# Reading a nanobody interface on a chorismate pyruvate-lyase

The starting design is a nanobody (VHH) aimed at a probable chorismate pyruvate-lyase from Methylococcaceae. Every structure here is computed, and every binding verdict comes from a prediction about the interface, not a measurement.

Target: MESWVFERGSLTRRLKAACGADFNVRVIRQGFAHPFPDEALLLKLRSGRRALVREVELRSRERRLVLARSVLPAQTLKGAGRRLAHLGNRPLGEILFASRRPRRHGFEAALAEDRHWRPAVRAGSGSAGPVWGRRSLYSIAGRPLLVAEFFLPAVLSVPESA

Starting nanobody: QVQLVESGGSLVQPGGSLRLSCAASGRTFSTYTMGWFRQAPGKEREFVAAITLFGLLINYADSAKGRFTLSRDNTKNTVYLQMNSLKPDDTAVYYCAAFRSFSGSTNEEDYDYWGQGTQVTVSS

Folding the sequences together gives this model.
Amino acid sequence: MESWVFERGSLTRRLKAACGADFNVRVIRQGFAHPFPDEALLLKLRSGRRALVREVELRSRERRLVLARSVLPAQTLKGAGRRLAHLGNRPLGEILFASRRPRRHGFEAALAEDRHWRPAVRAGSGSAGPVWGRRSLYSIAGRPLLVAEFFLPAVLSVPESA
Amino acid sequence: QVQLVESGGSLVQPGGSLRLSCAASGRTFSTYTMGWFRQAPGKEREFVAAITLFGLLINYADSAKGRFTLSRDNTKNTVYLQMNSLKPDDTAVYYCAAFRSFSGSTNEEDYDYWGQGTQVTVSS
Repeated sequence: MESWVFERGSLTRRLKAACGADFNVRVIRQGFAHPFPDEALLLKLRSGRRALVREVELRSRERRLVLARSVLPAQTLKGAGRRLAHLGNRPLGEILFASRRPRRHGFEAALAEDRHWRPAVRAGSGSAGPVWGRRSLYSIAGRPLLVAEFFLPAVLSVPESA
Repeated sequence: QVQLVESGGSLVQPGGSLRLSCAASGRTFSTYTMGWFRQAPGKEREFVAAITLFGLLINYADSAKGRFTLSRDNTKNTVYLQMNSLKPDDTAVYYCAAFRSFSGSTNEEDYDYWGQGTQVTVSS
């Protein structure tokens, strides 16, 4: 578990390598919405400002491995970050870790209790108890974005070195 | 389980300063978001400030913003609340609280572990 949570490089690339052709991304929702209060503070957004919110499942076949939430202010979707608005079913990590690697300005990981998850995040896990979450603050050309990832129990069935 | 012990509560004059400490024992301190809440007599407990695991986020209530500074020292398992420009309205029992998340929640129901409280009195 810790090897996945504290991955400093592309989590997506590592999961693809381990899962092979079974790896897929399912978009749960994407659109402009109000960030959570914490996210707005970290992104230095004024109260009431919307950002692009993208929620996906990183999967091996039908097994949900990671739930990911990204929050991208409108300013971050301009210039160097423009492709992040048009990901489709591609994982955000493909664009984020391309030839111009983003700066990670902040990283925190915690074992979060069930009540601290969104209800939808727990629904398919098949387990009770804490789930590891991590949150990273990135910048692209000096403009911020957030990525949060919640590691579901099924991720433990994936080889750590593929 | 984490155990929390507050200290530093005292009687101070209006305009004065005070530093509260919260020492944690038990599990690794760096896996907890730490918060301060306060309760004046006859009032509901209210959020003051919260600091996430390594301080990536520090969240202040409007009443604390600009006057209070929250910090943590993960090597000493301690969180500090520096309170400046104290007012009579700051008179309360101050509680340290914690929960395992990277969220800086303002909702006391999210906090799982609580200290006993320390009294701060601001009186002319």

Numbering runs sequentially along each chain, with no antibody scheme. The nanobody's CDR2 loop lies along a target strand, hydrogen bonding to E108 and reaching the helix residues D38, L41 and L42. CDR3 sets its F102 against the target's strands and also meets target D38, R115 and H116.

Each mutant carries substitutions in the nanobody and is compared with the parent, the best design so far.

## 1. What do T52→K and R100→F do?

Prediction: The pair greatly impairs binding. In the parent, T52 in CDR2 hydrogen bonds to target E108, and R100 in CDR3 rests on target L111. Lysine might seem to suit a glutamate, but it is much longer than threonine. The mutant has no reliable pose to show which substitution is responsible.

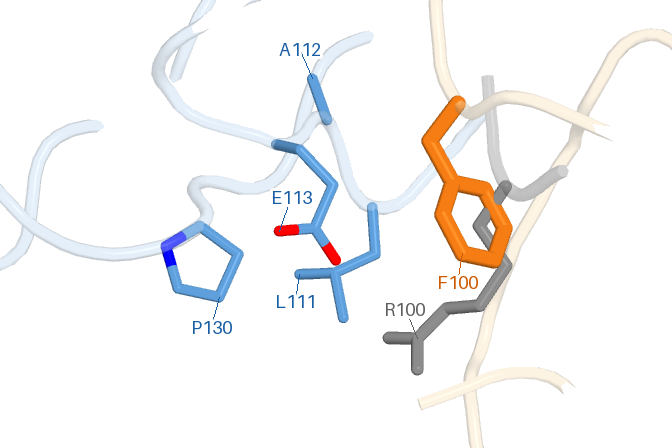
R100→F near target L111, A112 and E113, with the old side chain gray, the new one orange and target residues blue. Dashes in these pictures mark polar contacts in a single prediction; some don't hold up in repeat predictions, and the text doesn't count them.

## 2. How do T52→I and L57→V fare?

Prediction: Binding is much weaker, and the model cannot place the nanobody confidently. Isoleucine lacks the hydroxyl that T52 can offer target E108. Valine shortens L57, which lies against target D38, L41 and L42. Either loss could matter.

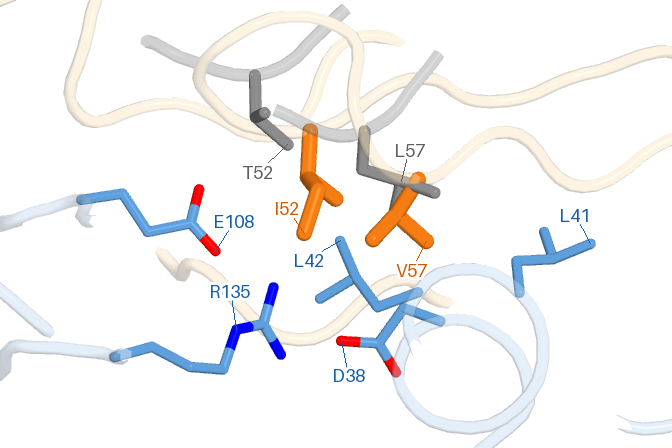
T52→I and L57→V with target D38, L41, L42 and E108.

## 3. What about F99→R with G104→S?

Prediction: These CDR3 substitutions impair binding. R99 hydrogen bonds to target H116 where phenylalanine lay against it. S104 adds a hydrogen bond to target D38, while the neighboring S103 loses its own. The new polar contacts may not repay the lost packing.

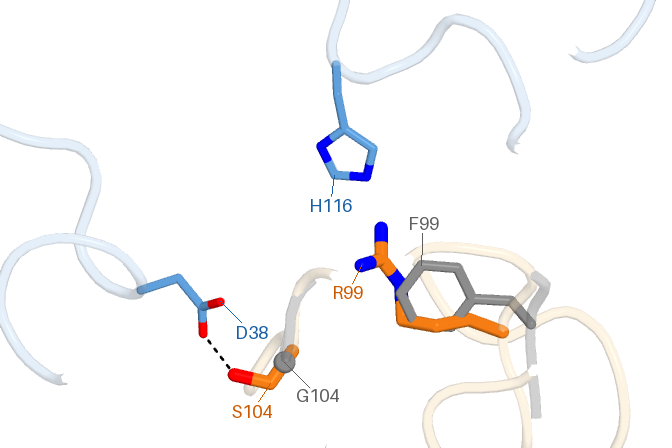
F99→R and G104→S with target H116 and D38.

## 4. What follows from F54→L and S101→D?

Prediction: Binding falls sharply, leaving no dependable pose. The parent's F54 bonds to target E108 through its backbone, and S101 only grazes target A110. Losing the ring or adding a charge could be costly, but these contacts do not settle it.

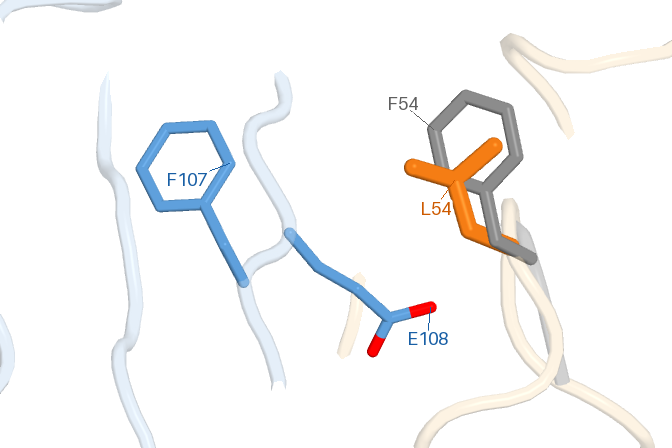
F54→L beside target F107 and E108.

## 5. How does binding respond to T31→Y and L56→E?

Prediction: It is severely impaired, and the placement is uncertain. T31 in CDR1 only brushes target A110, whereas L56 nestles against target L42, G106 and E108. Glutamate there would put a negative charge beside another, a plausible cost, though the bulky tyrosine may contribute.

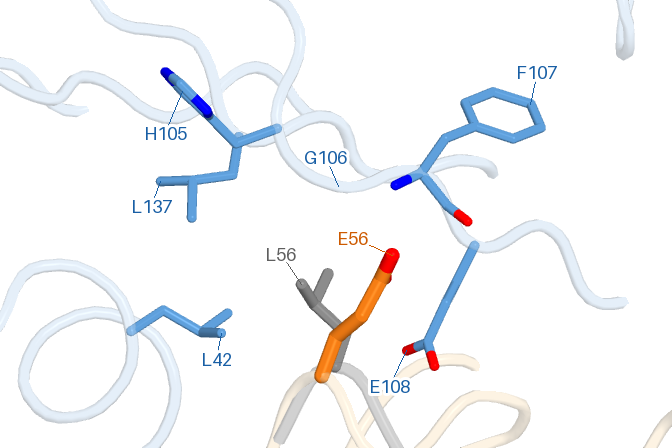
L56→E, laid onto the parent's pose, near target L42, G106 and E108.

## 6. What happens with D110→Q and D112→L?

Prediction: The mutant binds far less well. Its Q110 loses the aspartate's backbone hydrogen bond and packing with target H116. L112 cannot form the salt bridge to target R115 and only skims target E113. CDR3 also loses its bonds to target D38, suggesting that the loop loosens more widely.

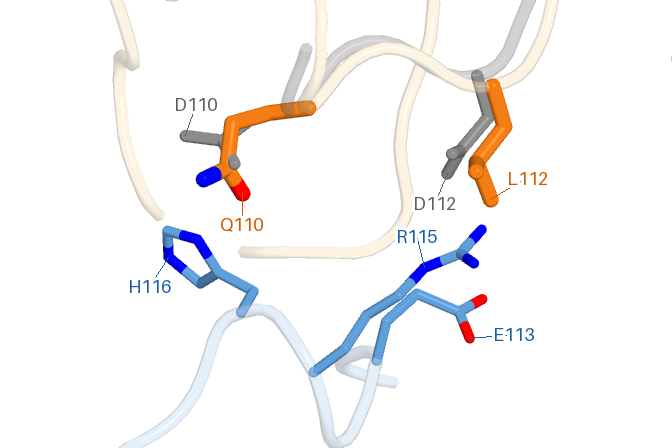
D110→Q and D112→L with target E113, R115 and H116.

## 7. Where do L53→I and G104→S lead?

Prediction: Binding improves, and this mutant becomes the parent. I53 keeps the backbone bond to target E108 and the contact with target A110, while S104 keeps the backbone bond to target D38. Elsewhere, F54 settles against target F107 and E108, and R100 gains a salt bridge with target E113. Since G104→S also appears in mutant 3, F99→R looks the likelier problem there.

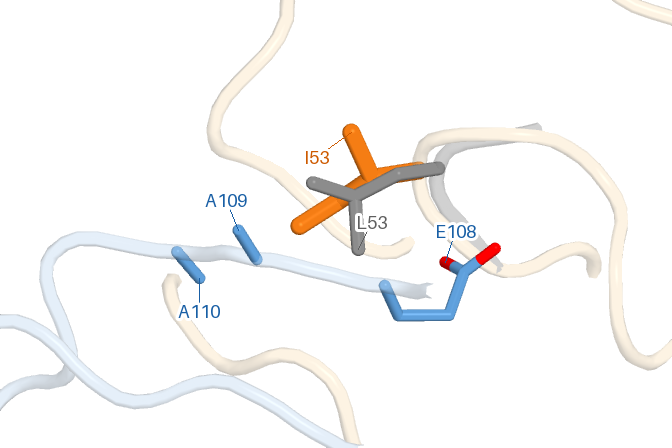
L53→I beside target E108, A109 and A110.

## 8. What comes of I53→F and S104→L?

Prediction: Together they improve binding, so both are carried forward. F53 gives up packing with target A110, but both positions retain their backbone bonds. The gain may be indirect: T52 now presses against target E108, G55 bonds to it through the backbone, and F54 reaches target F6.

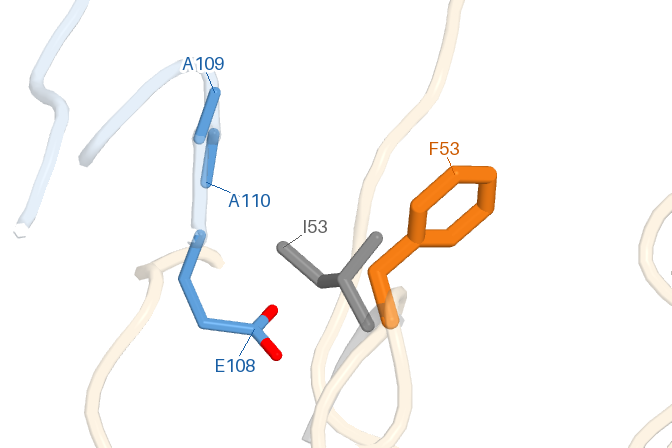
I53→F beside target E108, A109 and A110.

## 9. What is the effect of R100→Q and F102→E?

Prediction: Binding suffers heavily, and no trustworthy pose emerges. Glutamine cannot keep R100's salt bridge to target E113. F102 covers a broad target patch including G133, R134, R135, A148 and F150, where glutamate would probably be a poor replacement for a nonpolar ring.

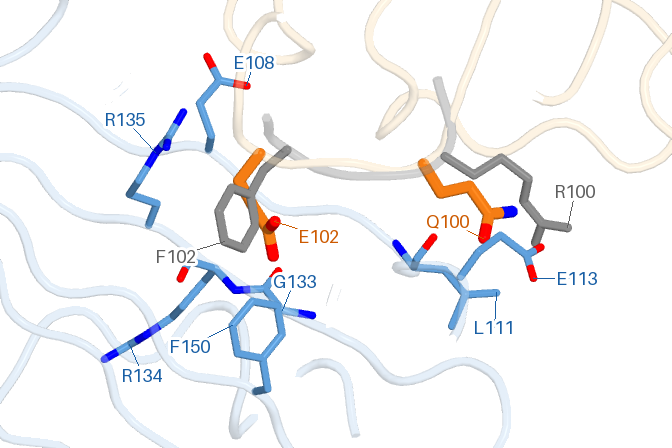
R100→Q and F102→E, laid onto the parent's pose, with target E113, R135 and F150.

## 10. How do L56→F and L104→F compare with the parent?

Prediction: They impair binding by a wide margin. F56 extends to target H105 and L137 but loses target F107. F104 leans on target D38 and L41 but loses its backbone bond to D38. The rings may disturb the fit even as they reach new surface.

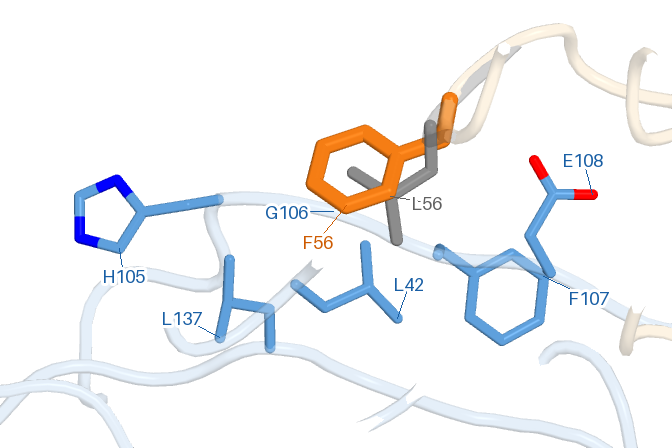
L56→F among target L42, H105, G106, E108 and L137.

## 11. What do F99→N and S103→D bring?

Prediction: The result is much poorer binding, with no convincing placement. Asparagine removes the ring that rests on target H116. S103 sits lightly against target D38 and R135, so an aspartate could be repelled by D38 despite the nearby arginine.

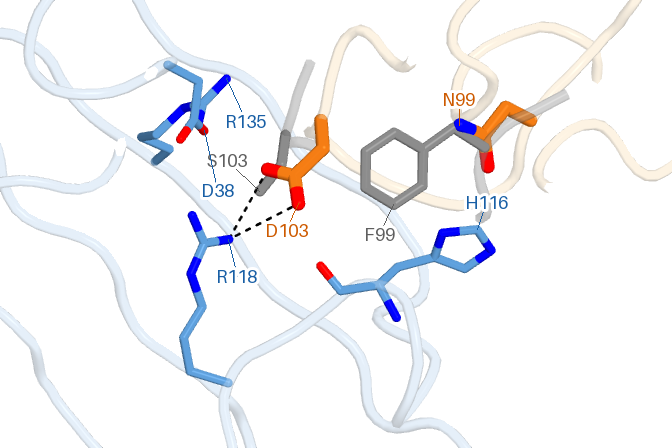
F99→N and S103→D with target D38, H116 and R135.

## 12. And T52→H with L56→N?

Prediction: This combination greatly weakens binding. Histidine is bulkier than the threonine tucked against target E108, and asparagine makes the leucine's spot beside target L42 and F107 polar. The pose is too uncertain to separate these explanations.

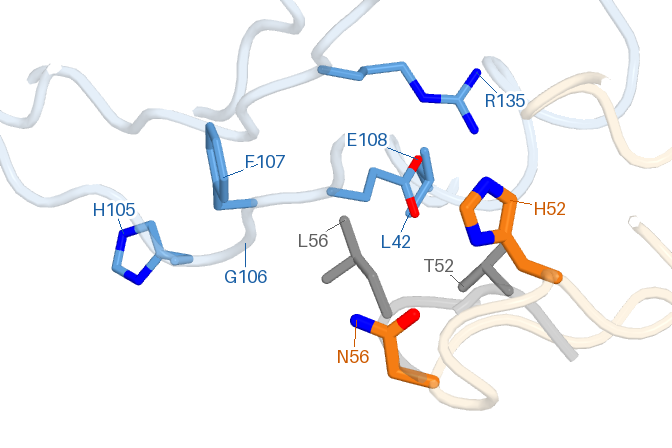
T52→H and L56→N near target L42, F107 and E108.

## 13. What changes with T52→W and D112→Q?

Prediction: Binding drops steeply, with no reliable pose. Tryptophan may crowd the threonine's site at target E108. Glutamine removes the charge of D112, which in the parent forms a salt bridge with target R115 and hydrogen bonds to target H116.

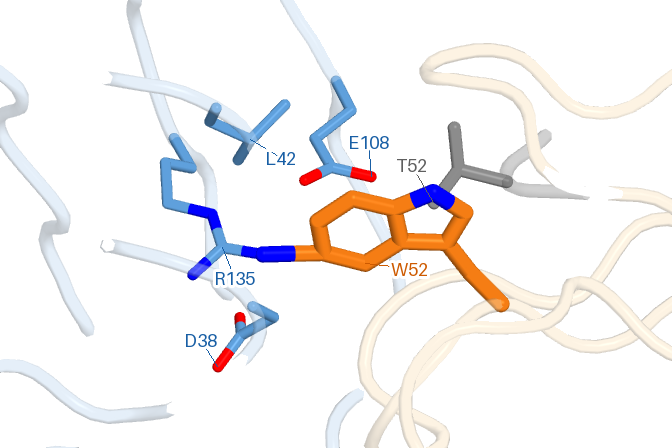
T52→W near target D38, L42, E108 and R135.

## 14. How do F53→P and F99→L play out?

Prediction: The pair improves binding and gives a new parent. L99 preserves nonpolar contact with target H116. P53 has no backbone NH and loses its bond to target E108, as does G55, while F54 gains contact with target A109. Proline may favor a useful loop shape, but the contacts alone do not explain the improvement.

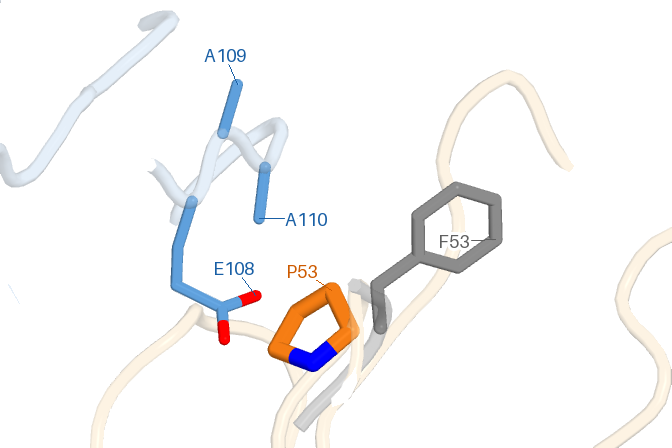
F53→P beside target E108, A109 and A110.

## 15. What results from G55→Y and D112→I?

Prediction: Binding is strongly impaired. Y55 reaches target L42 and hydrogen bonds to the backbone of target G106 and L137. However, I112 loses the aspartate's links to target R115 and H116, and F54, N59 and R100 all shed packing. These losses seem to outweigh the tyrosine's additions.

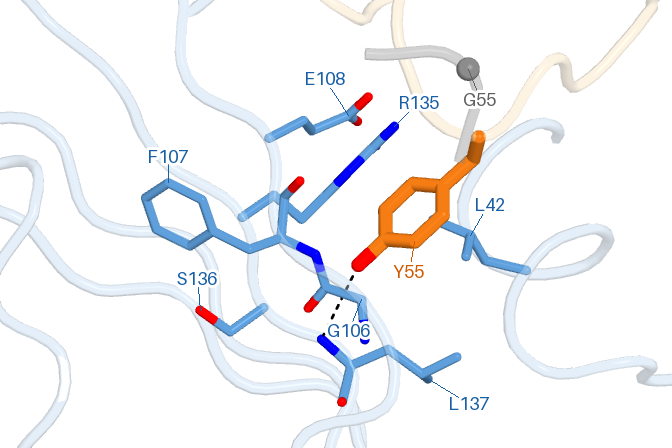
G55→Y among target L42, G106, E108 and L137.

## 16. What do P53→L and F54→P do?

Prediction: They impair binding severely, leaving the pose unresolved. Leucine restores the starting residue at 53, so suspicion falls on P54. It removes both the ring lying against target F6 and F107–A109 and the backbone NH available to target E108.

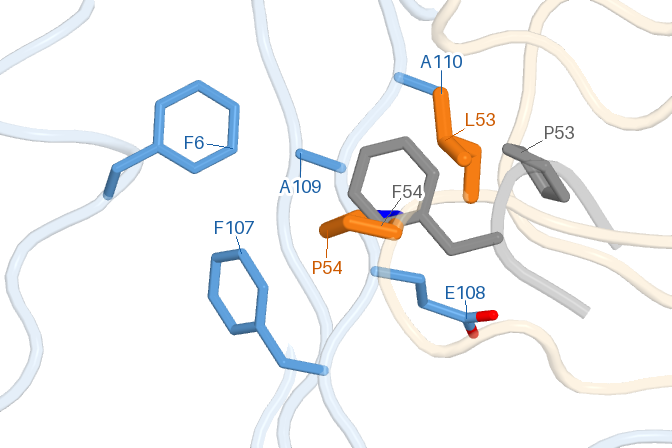
P53→L and F54→P with target F6, F107, E108 and A109.

## The best design

Mutant 14 is best overall. It differs from the start by L53→P, F99→L and G104→L, and is predicted to bind far better, with a confidently modelled interface.

Final nanobody: QVQLVESGGSLVQPGGSLRLSCAASGRTFSTYTMGWFRQAPGKEREFVAAITPFGLLINYADSAKGRFTLSRDNTKNTVYLQMNSLKPDDTAVYYCAALRSFSLSTNEEDYDYWGQGTQVTVSS

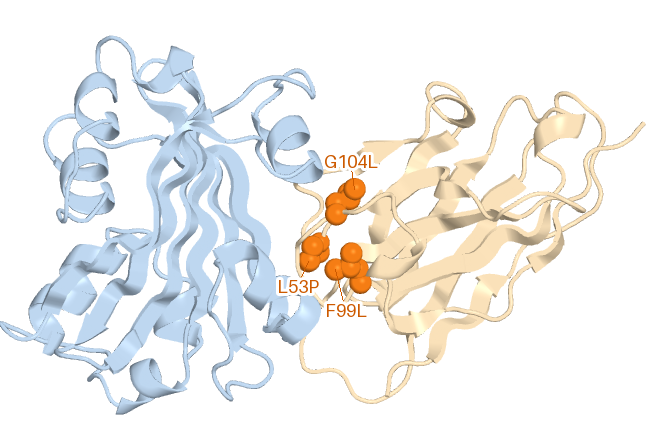
The final complex, with the target pale blue, the nanobody pale orange and side chains that differ from the start as orange spheres.

## What this target wants

Substitutions come in pairs here, so preferences at single positions are inferences.

In CDR2, the predictions favor a small hydroxyl-bearing T52 and backbone bonds from F54 and L56, all directed at target E108. They favor an aromatic ring at 54 near target F6 and F107, and leucines at 56 and 57 against target L42. Position 53 accepts varied nonpolar residues, including proline.

In CDR3, they favor a nonpolar residue at 99 against target H116 and an aromatic F102 on the patch around target R135 and F150. They also favor complementary charges: R100 for target E113, and D112 for target R115. Position 104 accepts leucine while keeping its backbone bond to target D38.

The predictions argue against larger residues at 52, proline at 54, polar replacements at 56, 99 or 102, and loss of the charges at 100 and 112. They also counsel caution with new rings at 55, 56 or 104, where reaching more of the target accompanies weaker predicted binding.